# A helical minibinder against an EthD domain-containing protein

The starting design is a 66-residue minibinder that rests its first and third helices against an EthD domain-containing protein from Betaproteobacteria. All structures and outcomes here are computational predictions, and no effect on binding has been measured in an experiment.

Target sequence: MIFMSQSGLTDPGREGDWDLWYLEHLRVMVSVDGVDSAQRFKTSSPGYSPSLAMYSMRSAAVFQDPYYLSIRGLGEFLPLIDRRHYHRNLFAGLDSAPAVAADEILLVWDAAAPRESPGVAFSWLEAVAIDRSTPYRGVAVVTATQARELALAGGIARYVPASAVFHKAPPAAP

Starting binder sequence: SENLDENEAESRLLDIMTKGYREKKPERATRRLLERFLERHPEYRSYFAPFIESYFKAVRKLRRRQ

Predicted structure:
């Protein structure tokens, strides 16, 4: 399953500090049982939250884990969140989040039903828990060149990687 | 009182907390509003306790920088 936490800040002057905080937060998130990877993205596409954090998550049981509950949220940036951009969704449709390289773009398409866009093969996810701020979300990974050249349907966001992919460390040997 | 789902409860807590910071309320004033909400919805007290304390820790840190 894929967990996506979307947000934005009310104070653009804090974005640099927020980005640094988020790198450490992604590392903490992959230490949670049932969270296997984390990556963060940014967009300026209209109609979408400026920040998107994407996690590979085994199940909704993670949201009841006391450790998760002790570290979840935006930490020191929680008072600064823009409520218009704050969305949390658990999606079914993929077992693992796609890894997005530094020269690649994550395309995101919120829709009432799965749709097709010429030239791009979307994986369609269904919101199954938390906010369900969209019934379906299409995801695709394209090169930065393709993202610039494609005539994309309206309502598709271009999310640029704001971090490398963080992976859960293997369990220590006995 | 009526049963709220977790997402509605979180939204109400976030409204209180983000308004408290934006309006420069003292910590006691925001805690009073949060406590009033949690008295109506005691099932969420333990569940959101770390989230609420994280907010106040963040506010204290932000105010020291000002």
């Amino acid at each position: 399953m894929i967990f996506m936490s979307q947000s934005g800040l009310t104070d653009p002057g804090r974005e640099g500090d927020w980005d640094l905080w988020y790198l450490e937060h992604l590392r903490v998130m992959v230490s949670v049982d049932g969270v296997d990877s984390a990556q963060r993205f940014k967009t300026s596409s209209p109609g979408y939250s400026p920040s998107l954090a994407m996690y590979s998550m085994r199940s909704a049981a993670v949201f009841q884990d006391p450790y998760y509950l002790s570290i979840r949220g935006l930490g020191e940036f929680l008072p600064l969140i823009d409520r218009r951009h704050y969305h949390r969704n658990l999606f079914a449709g993929l077992d693992s989040a796609p890894a997005v390289a530094a020269d690649e773009i994550l395309l995101v398409w919120d829709a009432a039903a799965p749709r097709e866009s010429p030239g791009v093969a979307f994986s369609w996810l269904e919101a199954v828990a938390i906010d369900r701020s969209t019934p379906y979300r299409g995801v695709a990974v394209v090169t930065a060149t393709q993202a610039r050249e494609l005539a994309l349907a309206g309502g598709i966001a271009r999310y640029v990687p704001a971090s490398a992919v963080f992976h859960k460390a293997p369990p220590a040997a006995p | 009182s009526e049963n709220l789902d977790e997402n509605e409860a979180e939204s109400r807590l976030l409204d209180i907390m983000t308004k408290g910071y934006r309006e420069k309320k003292p910590e006691r004033a925001t805690r009073r509003l949060l406590e009033r909400f949690l008295e109506r919805h005691p099932e969420y007290r333990s569940y959101f306790a770390p989230f609420i304390e994280s907010y106040f820790k963040a506010v204290r840190k932000l105010r020291r920088r000002q």

The binder's first helix faces the target's Arg72, Arg83 and Arg88, along with Ile81, Tyr86 and Ile130. Its third helix runs past the target's Leu69, the acidic Glu76 and a nonpolar stretch formed by Leu78, Pro79 and Leu80. Each mutant is made from the best design so far and compared with it.

## Thr18→Val and Phe37→Leu

What happens with Thr18→Val in the first helix and Phe37→Leu in the second? The mutant is more likely to bind, by the model, and both mutations are kept.

Like threonine, valine lies against the target's Ile81 and Arg83, but a methyl replaces the hydroxyl, which may suit the nonpolar isoleucine. Neither residue at position 37 has a lasting contact with the target. Since the mutations come together, neither can claim the gain.

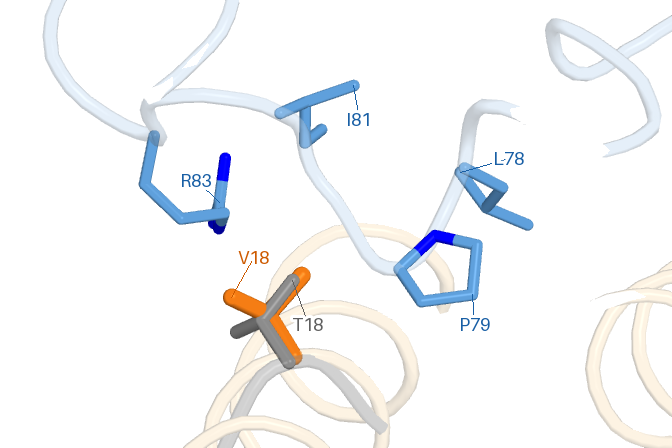
Thr18→Val near the target's Ile81 and Arg83, with the old side chain gray, the new one orange and target residues blue. Each close-up shows one of several predicted models, with close polar atoms joined by dashes; the text counts only contacts that most of the models share.

## Leu62→Ala

How does Leu62→Ala, in the third helix, fare? The model makes this mutant far less likely to bind, so leucine stays.

Leucine covers the target's Pro79 and Leu80, whereas alanine keeps no regular contact. Its short side chain probably leaves that hydrophobic surface exposed.

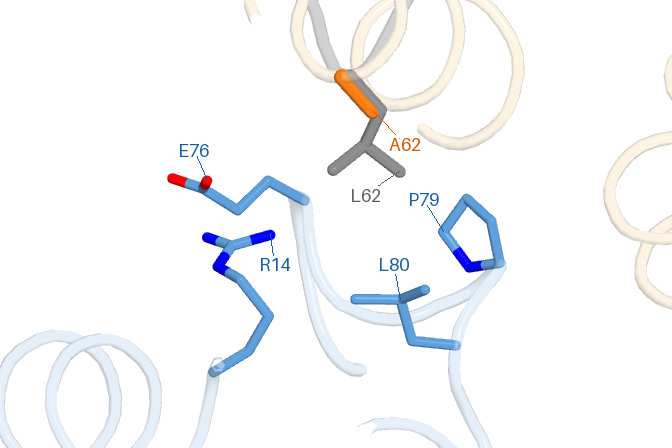
Leu62→Ala beside the target's Pro79 and Leu80.

## Glu6→Phe and Val59→Ala

What about Glu6→Phe in the first helix with Val59→Ala in the third? Predicted binding becomes much less likely, and both are dropped.

Glu6 only grazes the target's Gln64, while Val59 rests on its Pro79. The mutant cannot be placed reliably, so its contacts are unknown. Either the bulky new ring or reduced cover for the proline could be responsible.

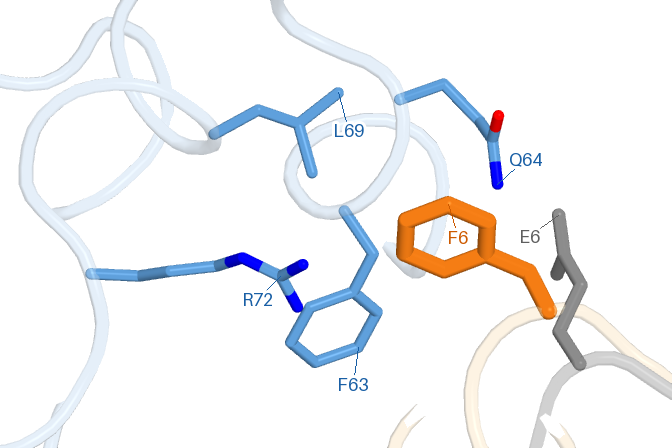
Glu6→Phe near the target's Phe63, Gln64, Leu69 and Arg72.

## Tyr47→Phe

What does Tyr47→Phe do in the third helix? It leaves the binder less likely to bind in the model, and tyrosine is retained.

Both rings lie against the target's Leu69, but phenylalanine lacks the hydroxyl that hydrogen-bonds to the backbone of the target's Phe63. That lost bond is the likely cost.

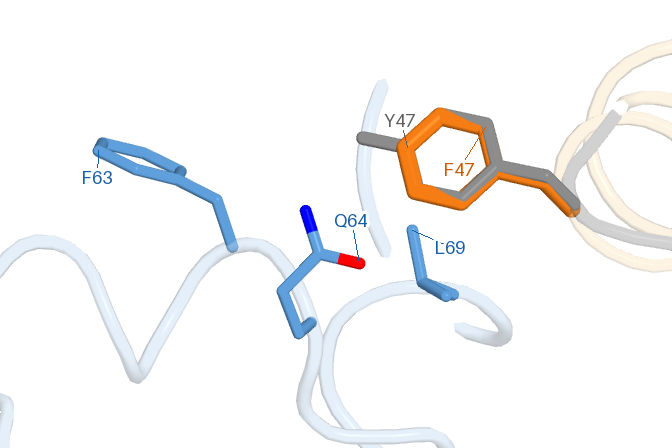
Tyr47→Phe beside the target's Phe63 and Leu69.

## Glu10→Tyr and Tyr55→Leu

Suppose Glu10→Tyr in the first helix accompanies Tyr55→Leu in the third: what follows? The computed likelihood of binding falls sharply, and neither is kept.

Glu10 forms salt bridges with the target's Arg72 and Arg88, and Tyr55 leans on its Pro79. Neutral tyrosine cannot replace the charge, and leucine offers less surface than a ring. With no dependable placement for the mutant, both remain possible causes.

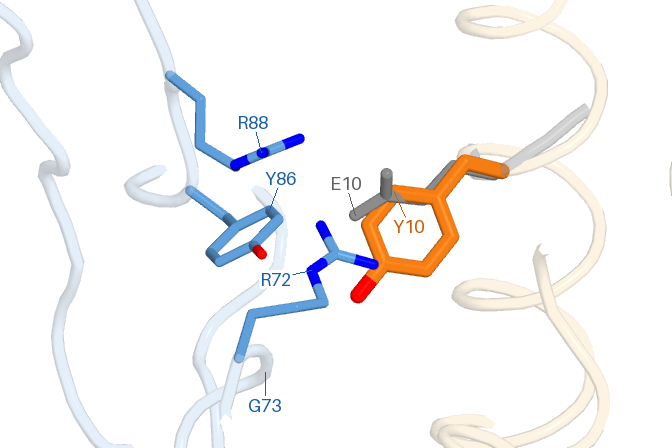
Glu10→Tyr near the target's Arg72 and Arg88, with the mutant laid onto the earlier design's pose.

## Ser11→Asn

Where does Ser11→Asn, in the first helix, lead? By the model, this mutant is more likely to bind, and it becomes the best design so far.

Serine hydrogen-bonds to the target's Arg83 through both backbone and side chain. Asparagine keeps the backbone bond, while its longer side chain reaches the target's Asp131. The binder's Asn7 also gains a hydrogen bond to Asp131, and its Tyr55 meets the target's Leu78. The extended polar network plausibly helps.

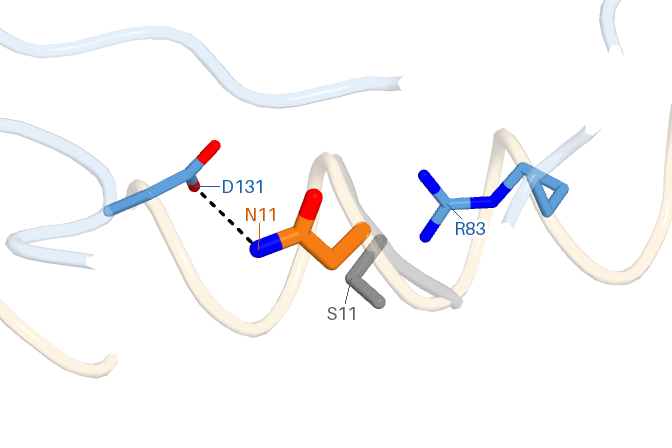
Ser11→Asn with the target's Arg83 and Asp131.

## Tyr21→Glu and Leu62→Phe

What comes of Tyr21→Glu in the first helix plus Leu62→Phe in the third? Binding is far less likely, the model predicts, and the pair is discarded.

Both original residues cover the target's Pro79 and Leu80. Glutamate would bring charge to this nonpolar surface, and phenylalanine might crowd it. The mutant's position is too uncertain to check either idea.

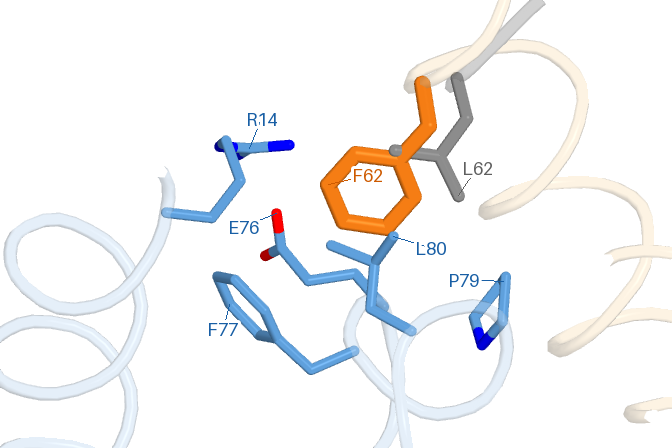
Leu62→Phe near the target's Pro79 and Leu80.

## Val18→Tyr

How does the first helix respond to Val18→Tyr? The mutant is less likely to bind, according to the model, so valine remains.

Tyrosine still touches the target's Arg83 but loses Ile81, even as the binder's Asn7 and Glu10 make new contacts with the target's Arg88. Threonine and valine both meet Ile81, which suggests that a compact, branched side chain fits better.

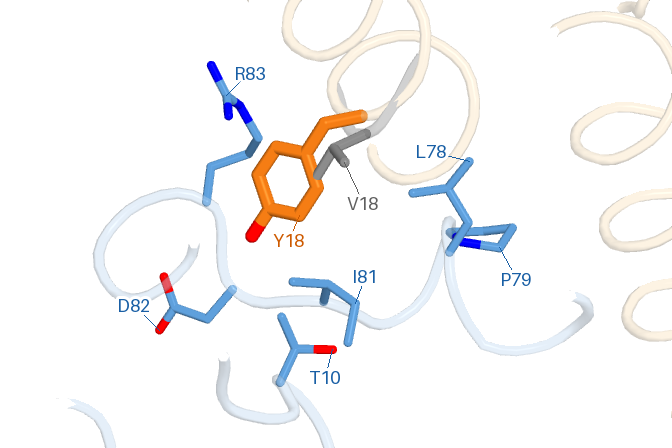
Val18→Tyr beside the target's Ile81 and Arg83.

## Glu10→Lys and Asn11→Asp

What if the first helix takes both Glu10→Lys and Asn11→Asp? The modeled chance of binding drops steeply, and neither mutation is adopted.

No trustworthy arrangement emerges. Lysine would put a positive charge where glutamate pairs with the target's Arg72 and Arg88. Aspartate would put a negative one where asparagine bonds to the target's Asp131. Either repulsion could matter.

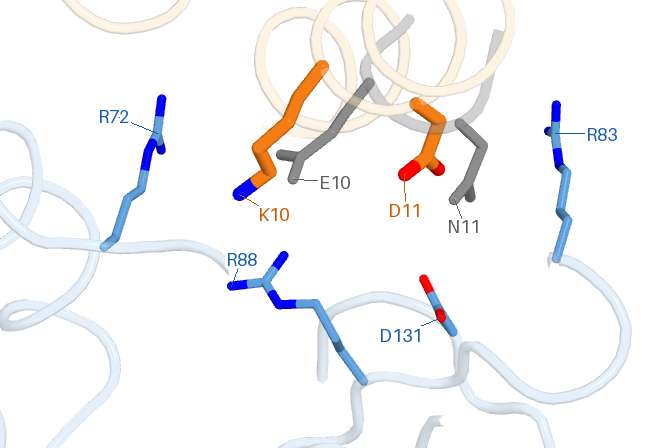
Glu10→Lys and Asn11→Asp among the target's Arg72, Arg83, Arg88 and Asp131.

## Glu10→Met and Ala58→Leu

What is the effect of Glu10→Met in the first helix with Ala58→Leu in the third? This mutant is much less likely to bind in the model and is set aside.

Methionine cannot form glutamate's salt bridges. Ala58 sits against the target's Glu76 and Pro79, where leucine may lack room. The model cannot settle on a complex, and the two effects cannot be separated.

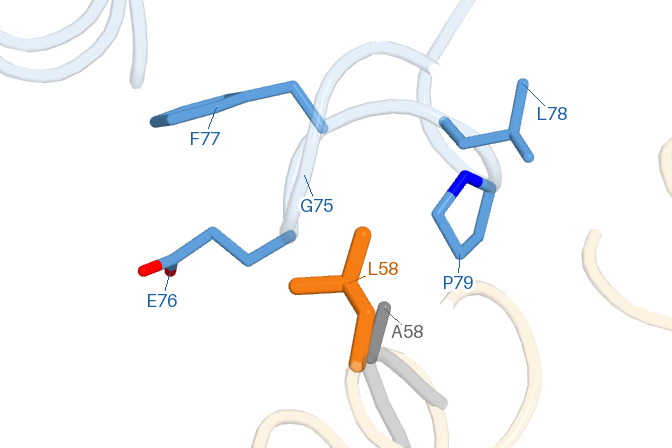
Ala58→Leu near the target's Glu76 and Pro79, with the mutant laid onto the earlier design's pose.

## Lys61→His

What changes with Lys61→His in the third helix? The mutant is about as likely to bind, by the model, and lysine stays.

The salt bridge to the target's Glu76 gives way to a faint contact, while the binder's Asn7 gains a hydrogen bond to the target's Arg88. Either the bridge contributes little or the new bond compensates.

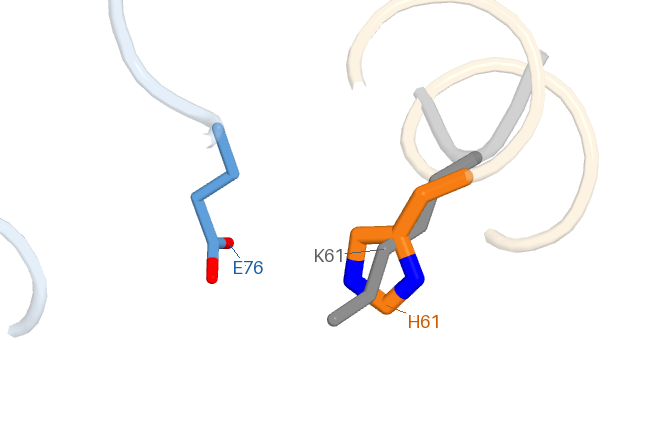
Lys61→His beside the target's Glu76.

## Arg65→Gly

How does Arg65→Gly, at the end of the third helix, turn out? The predicted likelihood of binding hardly moves, so arginine is left in place.

Arginine pairs with the target's Glu76 but also lies near its like-charged Arg14. Glycine gives up both the attraction and the repulsion, which may roughly cancel.

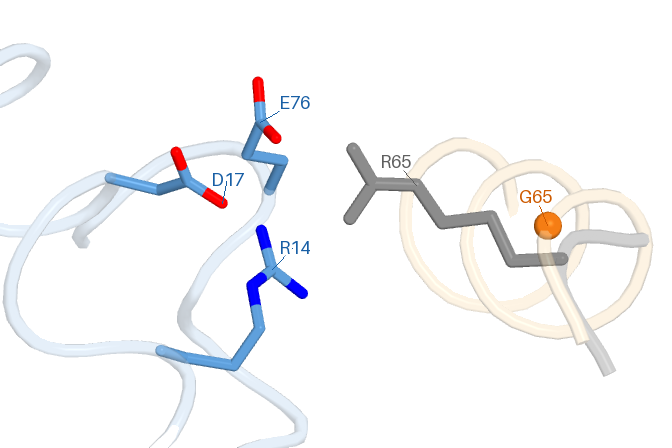
Arg65→Gly near the target's Arg14 and Glu76.

## Glu10→Lys

What does Glu10→Lys do by itself in the first helix? The model finds the mutant far less likely to bind, and glutamate is retained.

The salt bridges to the target's Arg72 and Arg88 are no longer possible, and no reliable complex is found. Charge reversal alone could therefore explain the earlier result with Asn11→Asp. The tyrosine and methionine mutants also fit a need for negative charge here, though each carried another mutation.

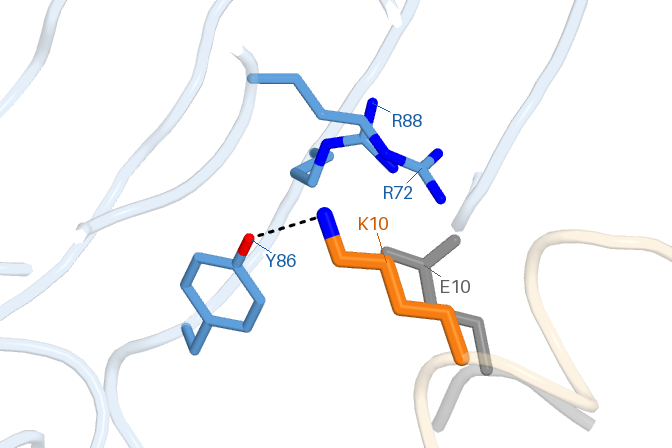
Glu10→Lys with the target's Arg72, Tyr86 and Arg88.

## Val59→Leu

What follows from Val59→Leu in the third helix? Binding becomes much less likely in the model, so valine stays.

Valine sits snugly on the target's Pro79, while leucine, although larger, only brushes it. Valine branches closer to the backbone, so shape seems to matter beyond hydrophobicity. The earlier Val59→Ala mutant is consistent with this, but did not test the position alone.

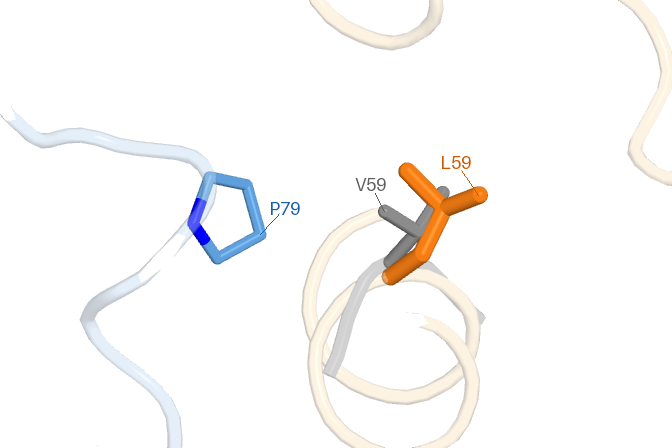
Val59→Leu beside the target's Pro79.

## Phe51→Leu

How does the binder do with Phe51→Leu in the third helix? It is more likely to bind, by the model, and this mutant becomes the best design so far.

Phenylalanine touches the target's Arg72 and Leu78, whereas leucine keeps only Leu78. The binder's Asn11 gains a side-chain hydrogen bond to the target's Arg83, and its Leu14 loses touch with Leu78. The smaller residue may let the helices settle differently, but the contacts do not clearly explain the gain.

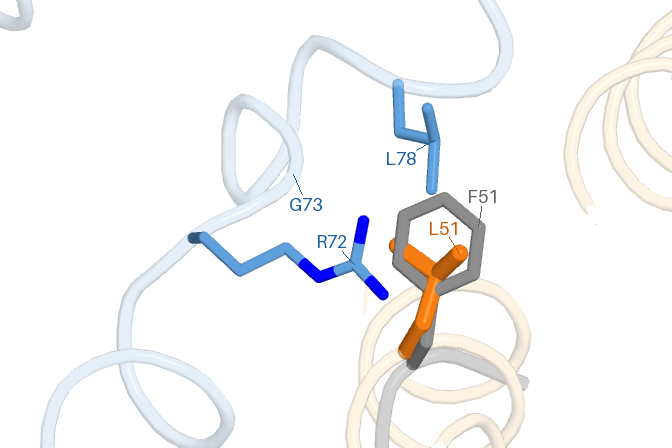
Phe51→Leu near the target's Arg72 and Leu78.

## Lys61→Val

What results from Lys61→Val in the third helix? The modeled chance of binding is essentially unchanged, and the mutation is not kept.

Valine loses the salt bridge to the target's Glu76 and makes no lasting contact in its place. Together with the histidine mutant, this suggests the bridge is dispensable.

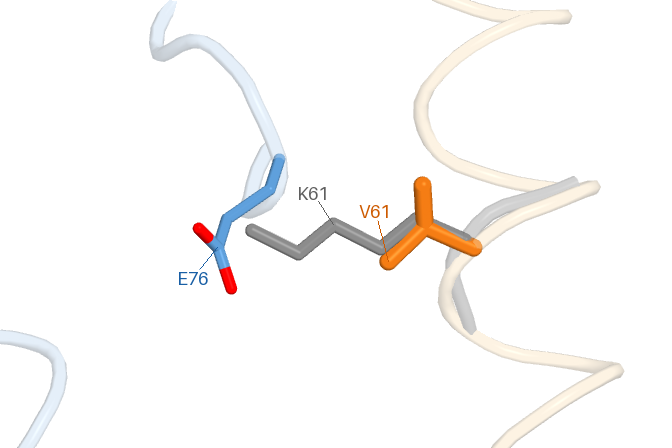
Lys61→Val beside the target's Glu76.

## What this target wants from a binder

The best design overall carries Ser11→Asn, Thr18→Val, Phe37→Leu and Phe51→Leu. By the model, it is far more likely to bind than the starting design, and its interface is predicted with confidence.

Final binder sequence: SENLDENEAENRLLDIMVKGYREKKPERATRRLLERLLERHPEYRSYFAPLIESYFKAVRKLRRRQ

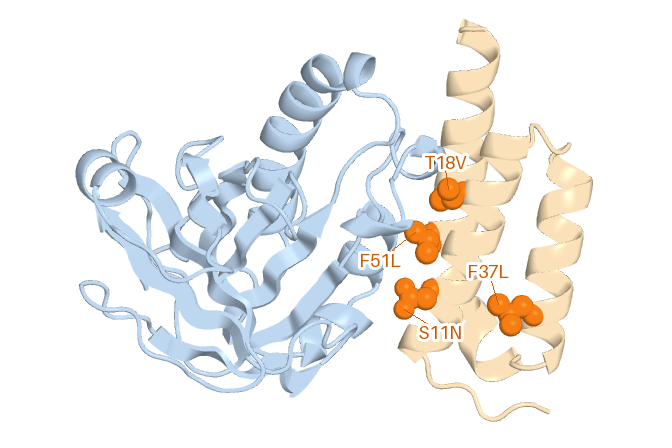
The final complex, with the target pale blue, the binder pale orange and side chains that differ from the start as orange spheres.

On the binder's first helix, the predictions favor glutamate at position 10, facing the target's Arg72 and Arg88, and asparagine at 11, within reach of its Arg83 and Asp131. They also favor a compact residue such as valine at 18, against the target's Ile81. The binder's Asn7, Leu14 and Asp15 add contacts but were never varied.

On the third helix, they favor well-fitted nonpolar side chains over the target's Leu78, Pro79 and Leu80: leucine at 51, valine at 59 and leucine at 62. The binder's Tyr21, Tyr55 and Ala58 share this surface, though none was changed alone. Tyrosine is preferred to phenylalanine at 47, even though its hydrogen bond is absent from the final model. Binder positions 61 and 65 appear tolerant.

The predictions argue against positive charge at binder position 10, a bulky ring at 18, leucine in place of valine at 59, and a side chain at 62 too short to reach the target.